User: The target is single-stranded DNA-binding protein: MPSLNRVQLIGRLGRAPERRFTPSGKPYAIFSLAVDRRWRSPQGELRQTTDWFTIEAYGRLGEICEQYLSKGRLVYIEGRLRVYTVEGEGQRRRVVRIVARDMQMLDRPPEEEPAELAEEEEPLEETPPPEDAAETA

The starting antibody Fv is: VH: QLQLQESGPGLVKPSETLTLTCTVSGGSISNRKNSWVWIRQPPGKGLEWIGHILSNGNTKYNPSLKSRVTVSVDTSKNQFSLKLNSVAATDTALYYCAREENPFNKDAIDIWGQGTLVTVSS VL: QSALTQPASVSGSPGQSITISCTGTSSDFGNLNYVSWYQQHPGKAPELMIYKVSKRPSGVSDRFSGSKSGNTASLTISGLQAEDEADYYCSSYTRKGDRVFGGGTKLTVL

Folding the sequences together gives this model.
Amino acid sequence: MPSLNRVQLIGRLGRAPERRFTPSGKPYAIFSLAVDRRWRSPQGELRQTTDWFTIEAYGRLGEICEQYLSKGRLVYIEGRLRVYTVEGEGQRRRVVRIVARDMQMLDRPPEEEPAELAEEEEPLEETPPPEDAAETA
Amino acid sequence: QLQLQESGPGLVKPSETLTLTCTVSGGSISNRKNSWVWIRQPPGKGLEWIGHILSNGNTKYNPSLKSRVTVSVDTSKNQFSLKLNSVAATDTALYYCAREENPFNKDAIDIWGQGTLVTVSS
Amino acid sequence: QSALTQPASVSGSPGQSITISCTGTSSDFGNLNYVSWYQQHPGKAPELMIYKVSKRPSGVSDRFSGSKSGNTASLTISGLQAEDEADYYCSSYTRKGDRVFGGGTKLTVL
């Protein structure tokens, strides 16, 4: 059956990538990406909000993200959505991650200041995603 | 060839803050492939990981040391440092600084300093 | 009480092979796919002997080999020599990203 799962984002890192490990012990880089939206209200006022997305990068791409990315870097991310369920205290909730397939740095390091964020960054979910037995890095 | 040398006081009083510095020579502390590590070894006992700082500035610390630990980098001096607050006799140990190369592929602590003994005593 | 369990001591005679084990729980360490081994002689800093389970850095004798099965990694020293007498530590990251050293094994050459 046909399917499509693609995401493309441009945004700034909220902080340097964290190193985490899958249930099998495989390392990956995880970070939050701030994507601003701006528009004018019906009254002509300039409005802005920030959407936060959680990015996972594995293998060579994860290594590159850890080595070169830091707070405030402007990046292009392409990947796919990964959705999984976390259970706790008798409740279930959905967690959405973006598994990066490509990353491009769009600014120069140390010359960039972090963008001022409109909304607070949510804490990263600590429960790791389920590991795919055929997943490759 | 990369070399690491610890420096700091050999004696610290209980409840005070221990500060150690590791000087990196033969290479740049800003090398993106490297993580900088602190490890300690109480006399006659095993190795204990204290924590590390990645080239991107991110840190991770041993949970058993709770929030008493801070690791930082001074790129202008090619050094990284360990700060351990509120020391007690159980913090008496030989302290090593070390280099971890490429954790995504190698995951190895392959260059170690000589170690510096720190005694916590009144 | 390290989360990586090693025997406290192992002994062997010159020329024999010995094996040092390192066991971690699946919940903390998964399959132990990234285990490293360190040798420490008295009064000296540790030295990397094996990384990534079974790889030897340049300059380490091929008498040292590493392997794993399930949640247990092993360091094997063949053709035991007097200078192999030392303390040996395994190390790996937990799934939460904390590095752990095993409790250490004292190898005595008889």
């Amino acid at each position: 059956m046909p399917s499509l799962n693609r995401v493309q984002l441009i945004g700034r890192l909220g902080r340097a990538p964290e190193r985490r490990f899958t249930p099998s012990g495989k390392p990956y880089a995880i970070f939050s990406l701030a994507v601003d939206r701006r528009w004018r209200s019906p009254q002509g006022e300039l409005r802005q909000t920030t959407d936060w997305f959680t990015i996972e990068a594995y293998g060579r791409l994860g290594e590159i993200c850890e080595q070169y990315l830091s707070k405030g870097r402007l990046v292009y991310i392409e990947g796919r959505l990964r959705v999984y369920t976390v259970e706790g205290e008798g409740q279930r909730r959905r967690v959405v991650r973006i598994v990066a397939r490509d990353m491009q740095m769009l600014d120069r390091p140390p010359e960039e200041e972090p963008a001022e964020l409109a909304e607070e960054e949510e804490p990263l979910e600590e429960t790791p995603p389920p590991e795919d037995a055929a997943e490759t890095a | 060839q990369l070399q690491l040398q610890e420096s700091g006081p050999g004696l610290v009083k209980p409840s005070e803050t221990l500060t150690l510095t590791c000087t990196v020579s033969g290479g740049s502390i800003s090398n993106r492939k490297n993580s900088w590590v602190w490890i300690r070894q109480p006399p006659g006992k095993g190795l204990e990981w204290i924590g590390h700082i990645l080239s991107n500035g991110n840190t991770k610390y041993n949970p058993s040391l709770k929030s008493r630990v801070t690791v930082s980098v001074d790129t202008s001096k090619n050094q990284f440092s360990l700060k351990l607050n509120s020391v007690a006799a159980t913090d008496t140990a030989l302290y090593y600084c070390a280099r971890e190369e490429n954790p995504f592929n190698k995951d190895a602590i392959d260059i170690w300093g000589q170690g510096t003994l720190v005694t916590v005593s009144s | 009480q390290s989360a990586l369990t090693q025997p406290a001591s192992v002994s062997g005679s010159p020329g024999q092979s010995i094996t040092i084990s390192c066991t971690g729980t699946s919940s903390d360490f998964g399959n132990l796919n990234y285990v490293s081994w360190y040798q420490q002689h008295p009064g000296k800093a540790p030295e990397l002997m094996i990384y990534k389970v079974s790889k030897r850095p340049s300059g380490v004798s091929d008498r040292f080999s590493g392997s794993k099965s399930g949640n247990t990694a092993s360091l094997t020293i063949s053709g035991l020599q007097a200078e192999d007498e030392a303390d040996y530590y395994c190390s790996s990251y937990t799934r939460k990203g904390d590095r752990v050293f095993g409790g250490g094994t004292k190898l005595t050459v008889l």

All structures and outcomes here are model predictions, not experimental results.

Numbering each chain sequentially, rank heavy-chain F104A against this starting template: which binds more strongly?

Expert: The template is predicted to bind far more strongly, so it stays. F104, in CDR-H3, rests against target P27, Y28, G62, E63 and E66. With alanine there, the antibody cannot be placed reliably on the target, which suggests that the ring is an anchor a methyl group cannot replace.

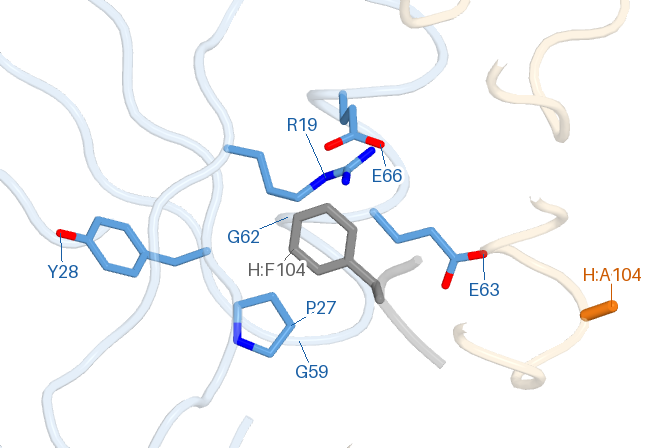
Heavy-chain F104A is overlaid on the template's pose, with the old side chain gray, the new one orange and target residues, including P27, Y28, E63 and E66, blue. In every panel, a dashed line is a polar contact in that particular model; a bond that most other predictions lack is treated as absent in the text.

User: Predict the consequence of light-chain G97V for target engagement.

Expert: Engagement is predicted to weaken, and the template keeps glycine. This CDR-L3 residue only grazes target F21, and the valine variant has no dependable binding pose. A branched side chain may crowd the loop or disfavor a backbone shape that glycine allows.

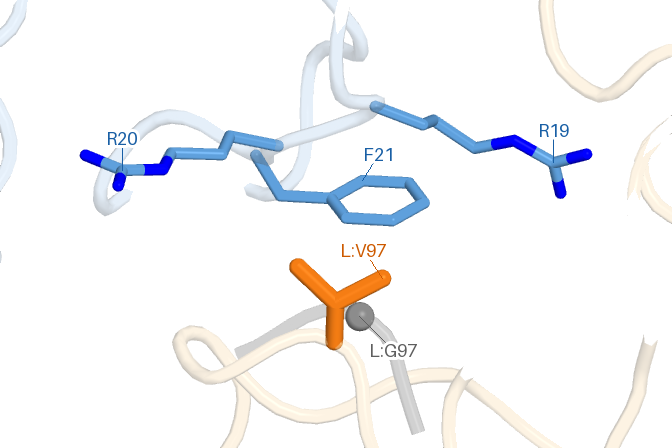
Light-chain G97V is shown with target R19, R20 and F21.

User: So if I introduce heavy-chain K33Y, does binding go down?

Expert: Yes, predicted binding drops sharply, so K33 stays. This CDR-H1 lysine hardly reaches target Q67, making the loss of that contact an unlikely explanation. The bulky ring may fit poorly here, but the variant's placement is too uncertain to tell.

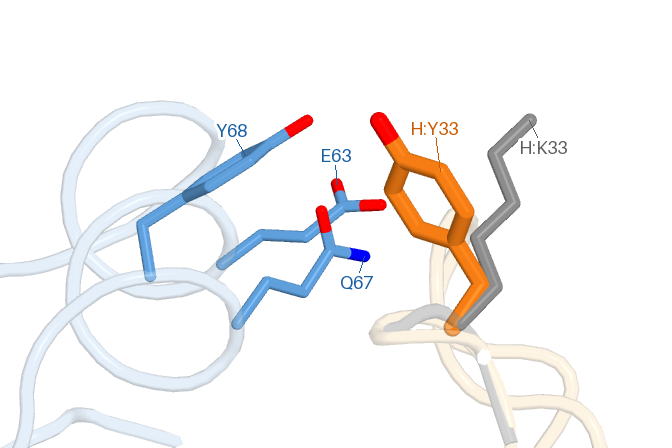
Heavy-chain K33Y is overlaid on the template's pose beside target E63, Q67 and Y68.

User: How does heavy-chain F104W rank against the template?

Expert: The variant is predicted to bind far more strongly and becomes the template. Tryptophan keeps phenylalanine's contacts with target P27, Y28, G62, E63 and E66, adds packing against R19 and A29, and forms a hydrogen bond to E66. Its larger ring probably fills the site better, and it has an NH donor that phenylalanine lacks. Elsewhere, heavy-chain N56 gains a hydrogen bond to the backbone of target L69, while light-chain Y34 loses its packing against target P27.

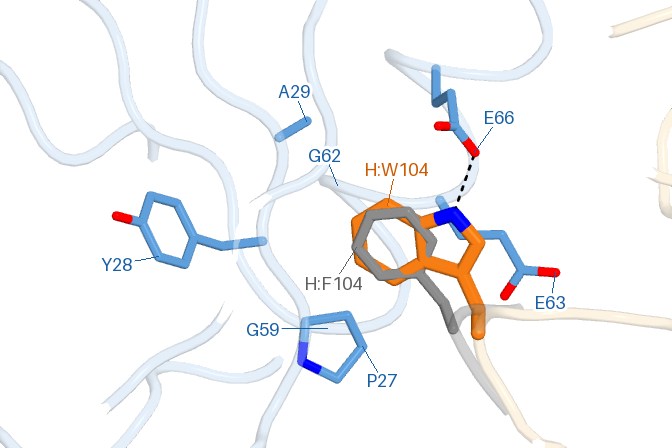
Heavy-chain F104W is shown among target P27, Y28, A29, G62, E63 and E66.

User: What should light-chain G97R do to engagement?

Expert: The prediction is much weaker engagement, so the substitution is dropped. G97 lies at the fringe of target R19, R20 and F21, and with arginine no convincing complex emerges. Repulsion from the target's arginines could contribute, but since neutral valine also fares poorly, limited room or a need for glycine's flexibility is the likelier common cause.

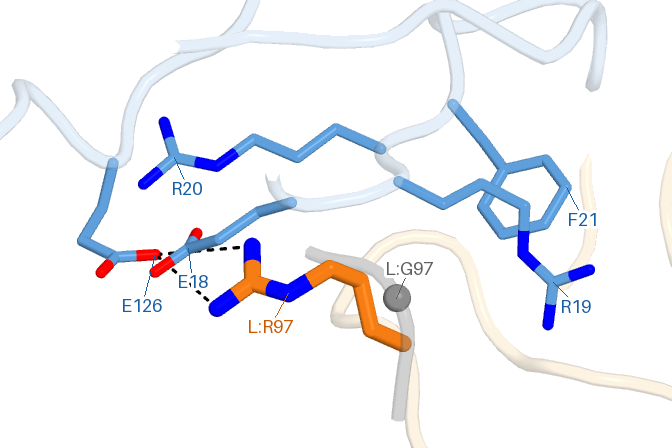
Light-chain G97R is shown with target E18, R19, R20, F21 and E126.

User: If the next step is heavy-chain N105K, does binding go down?

Expert: No, predicted binding goes up, and K105 joins the template. Both asparagine and lysine at this CDR-H3 position only brush target E63, so the contacts do not explain the gain. A positive charge near that glutamate may help at a distance, though no salt bridge is modelled.

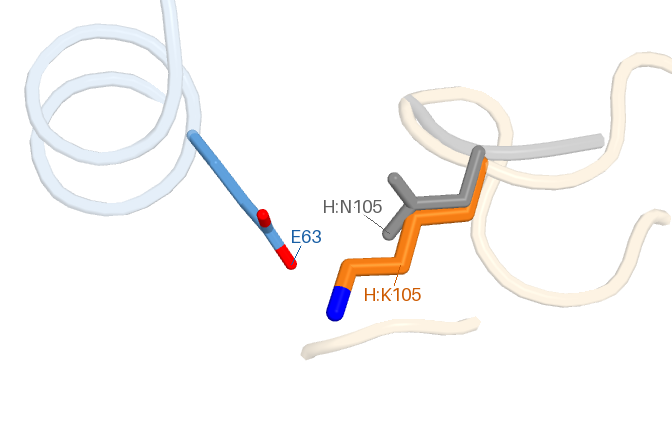
Heavy-chain N105K is shown beside target E63.

User: Which binds more strongly, the template or heavy-chain N56T?

Expert: Neither: they look about equivalent in the predictions, and N56 stays. This CDR-H2 asparagine makes hydrogen bonds to the target backbone at E66, Q67 and L69, which threonine scarcely reaches. Meanwhile heavy-chain N102 gains a hydrogen bond to target E63. That may compensate, or the asparagine's bonds may be worth little more than bonds to water.

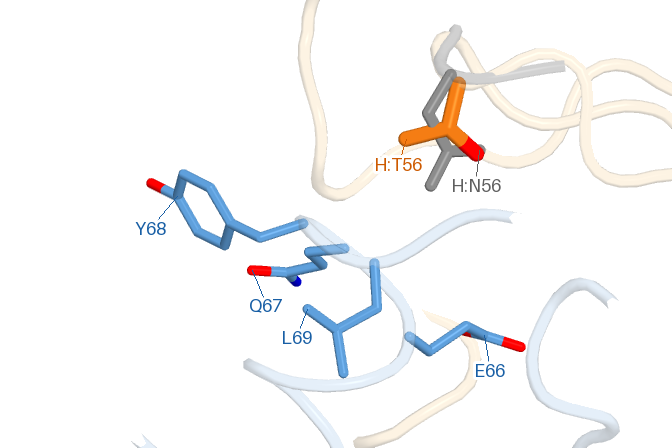
Heavy-chain N56T is shown with target E66, Q67, Y68 and L69.

User: Predict the effect of heavy-chain W104F on engagement.

Expert: Engagement is expected to be far weaker, so W104 remains. Phenylalanine sits against the same target residues, R19, P27, Y28, A29, G62, E63 and E66, but cannot donate the hydrogen bond to E66. That points to the indole NH as important, although the larger ring may also fit more snugly.

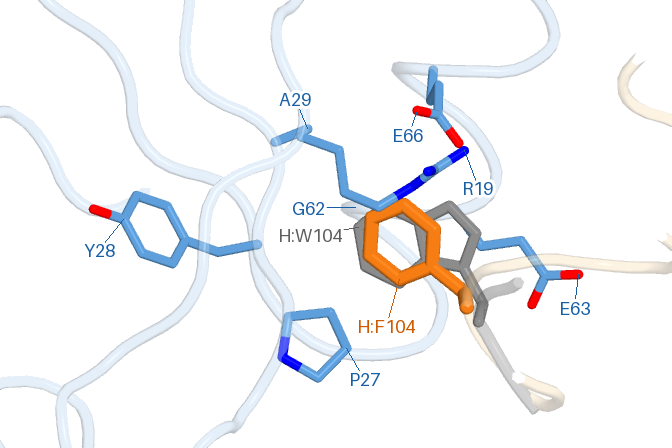
Heavy-chain W104F is shown among target R19, P27, Y28, A29, G62, E63 and E66.

User: And with heavy-chain W104L, does binding fall?

Expert: Yes, computed binding falls steeply, and the template is unchanged. Leucine still meets target R19, P27 and E63, but gives up packing against Y28, A29, G62 and E66, along with the E66 hydrogen bond. A backbone hydrogen bond between light-chain N31 and target P23 also disappears. Being hydrophobic is apparently not enough at this position.

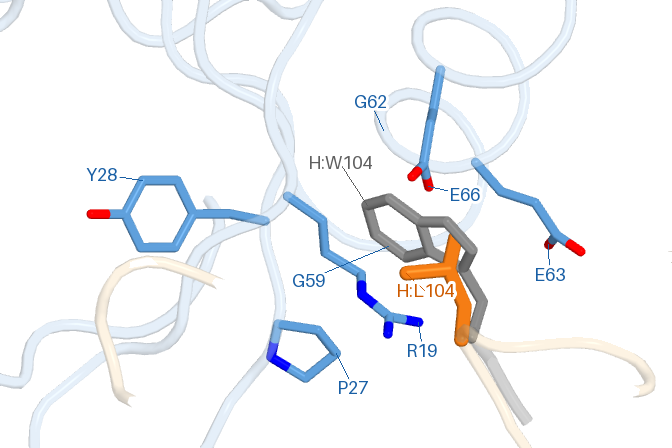
Heavy-chain W104L is shown among target R19, P27, Y28, G62, E63 and E66.

User: Rank light-chain F29V against the template.

Expert: Their predicted binding is about equal, so F29 is retained. Neither side chain at this CDR-L1 position makes lasting contact with the target, which probably explains the tolerance. Nearby, light-chain N31 picks up contact with target S24 without evident benefit.

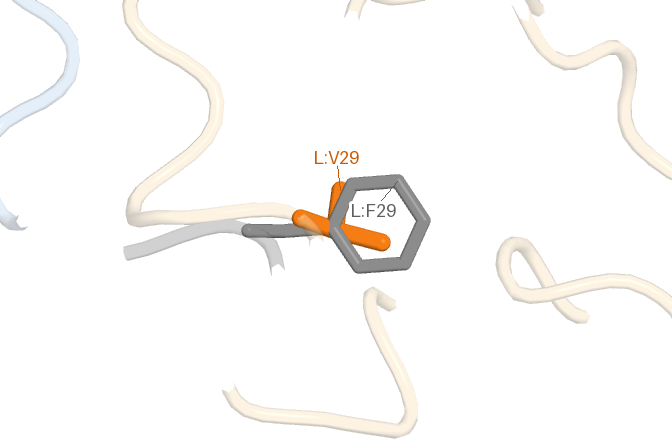
Light-chain F29V is shown with no target residue close enough to draw.

User: What follows for engagement from light-chain Y34I?

Expert: Stronger engagement is predicted, and I34 is carried forward. In the template, this CDR-L1 tyrosine lies against target G25. Isoleucine keeps that contact and adds target F21, whose aromatic ring plausibly suits a compact, nonpolar neighbor.

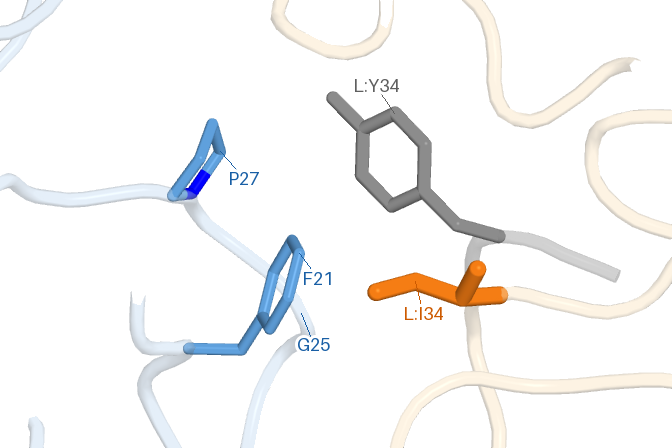
Light-chain Y34I is shown with target F21, G25 and P27.

User: Does binding go down if I introduce heavy-chain K33P?

Expert: No, it is predicted to hold roughly steady, and the template keeps lysine. Both residues only skim target E63 and Q67. The charge therefore seems dispensable, and tyrosine's earlier penalty more likely comes from its bulk.

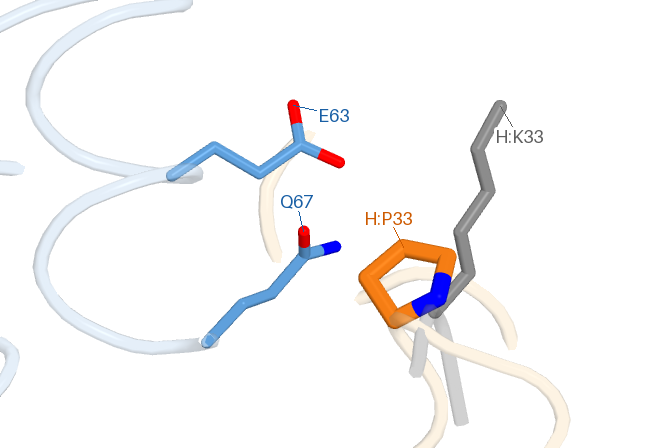
Heavy-chain K33P is shown beside target E63 and Q67.

User: Which ranks higher, heavy-chain L54F or the template?

Expert: They are about level in modelled binding, so L54 stays. Either side chain at this CDR-H2 position leans on target E66, and the ring finds no additional partner. Light-chain Y93 gains a hydrogen bond to target R19, but the ranking does not shift.

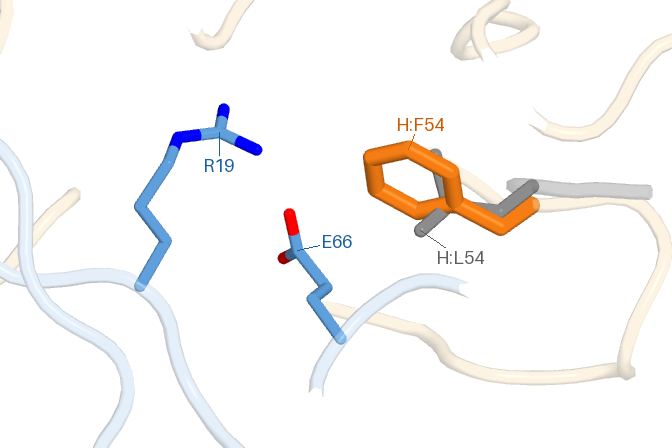
Heavy-chain L54F is shown with target R19 and E66.

User: With light-chain I34 now in place, predict the consequence of heavy-chain W104F.

Expert: Predicted engagement weakens, so tryptophan is kept. Phenylalanine preserves most of the packing but loses target A29 and the hydrogen bond to E66. Heavy-chain R32 also loses its hydrogen bond to the backbone of target Q67. The penalty is smaller than in the earlier W104F step, but the missing E66 bond is common to both.

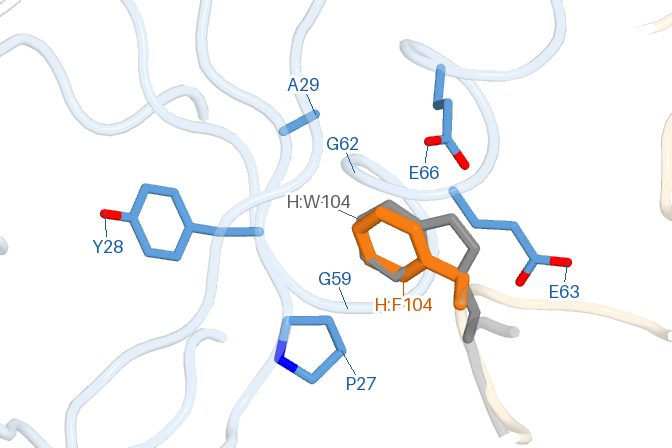
Heavy-chain W104F is shown among target P27, Y28, A29, G62, E63 and E66.

User: Which design ranks best overall?

Expert: The one combining heavy-chain F104W and N105K with light-chain Y34I. It is predicted to bind far more strongly than the start, and its interface is modelled with confidence.

Its sequence is: VH: QLQLQESGPGLVKPSETLTLTCTVSGGSISNRKNSWVWIRQPPGKGLEWIGHILSNGNTKYNPSLKSRVTVSVDTSKNQFSLKLNSVAATDTALYYCAREENPWKKDAIDIWGQGTLVTVSS VL: QSALTQPASVSGSPGQSITISCTGTSSDFGNLNIVSWYQQHPGKAPELMIYKVSKRPSGVSDRFSGSKSGNTASLTISGLQAEDEADYYCSSYTRKGDRVFGGGTKLTVL

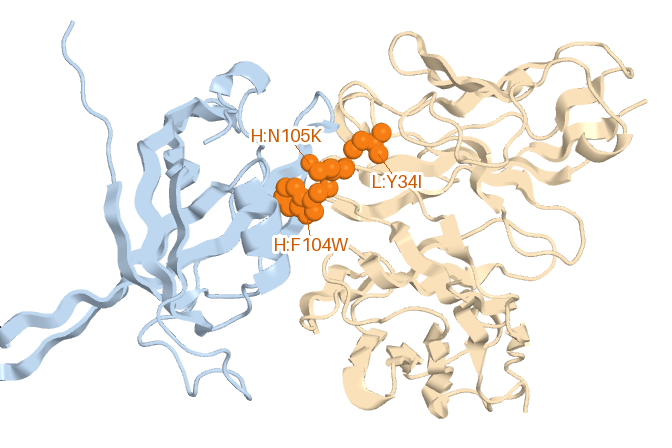
The whole final complex is shown with the target pale blue, the antibody pale orange and the side chains that differ from the start as orange spheres.

User: What does this target want from a binder?

Expert: Above all, the predictions favor tryptophan at heavy-chain 104, where a broad ring spans target R19, P27 to A29 and the helix bearing G62, E63 and E66, and donates a hydrogen bond to E66. They also favor lysine at heavy-chain 105, perhaps for its charge near target E63, and nonpolar isoleucine at light-chain 34, against target F21 and G25.

Around that center, polar heavy-chain R32, N56 and N58 bond to the target backbone between E66 and L69, although N56 can give way to threonine. Light-chain N31, N33, Y93 and R95 hold the target stretch from F21 to S24, and light-chain K96 forms a salt bridge with target E126, but no step tests those light-chain residues.

Heavy-chain K33P and L54F and light-chain F29V make little predicted difference. What the predictions disfavor is a smaller side chain at heavy-chain 104, a bulky tyrosine at heavy-chain 33, and valine or arginine in place of light-chain G97.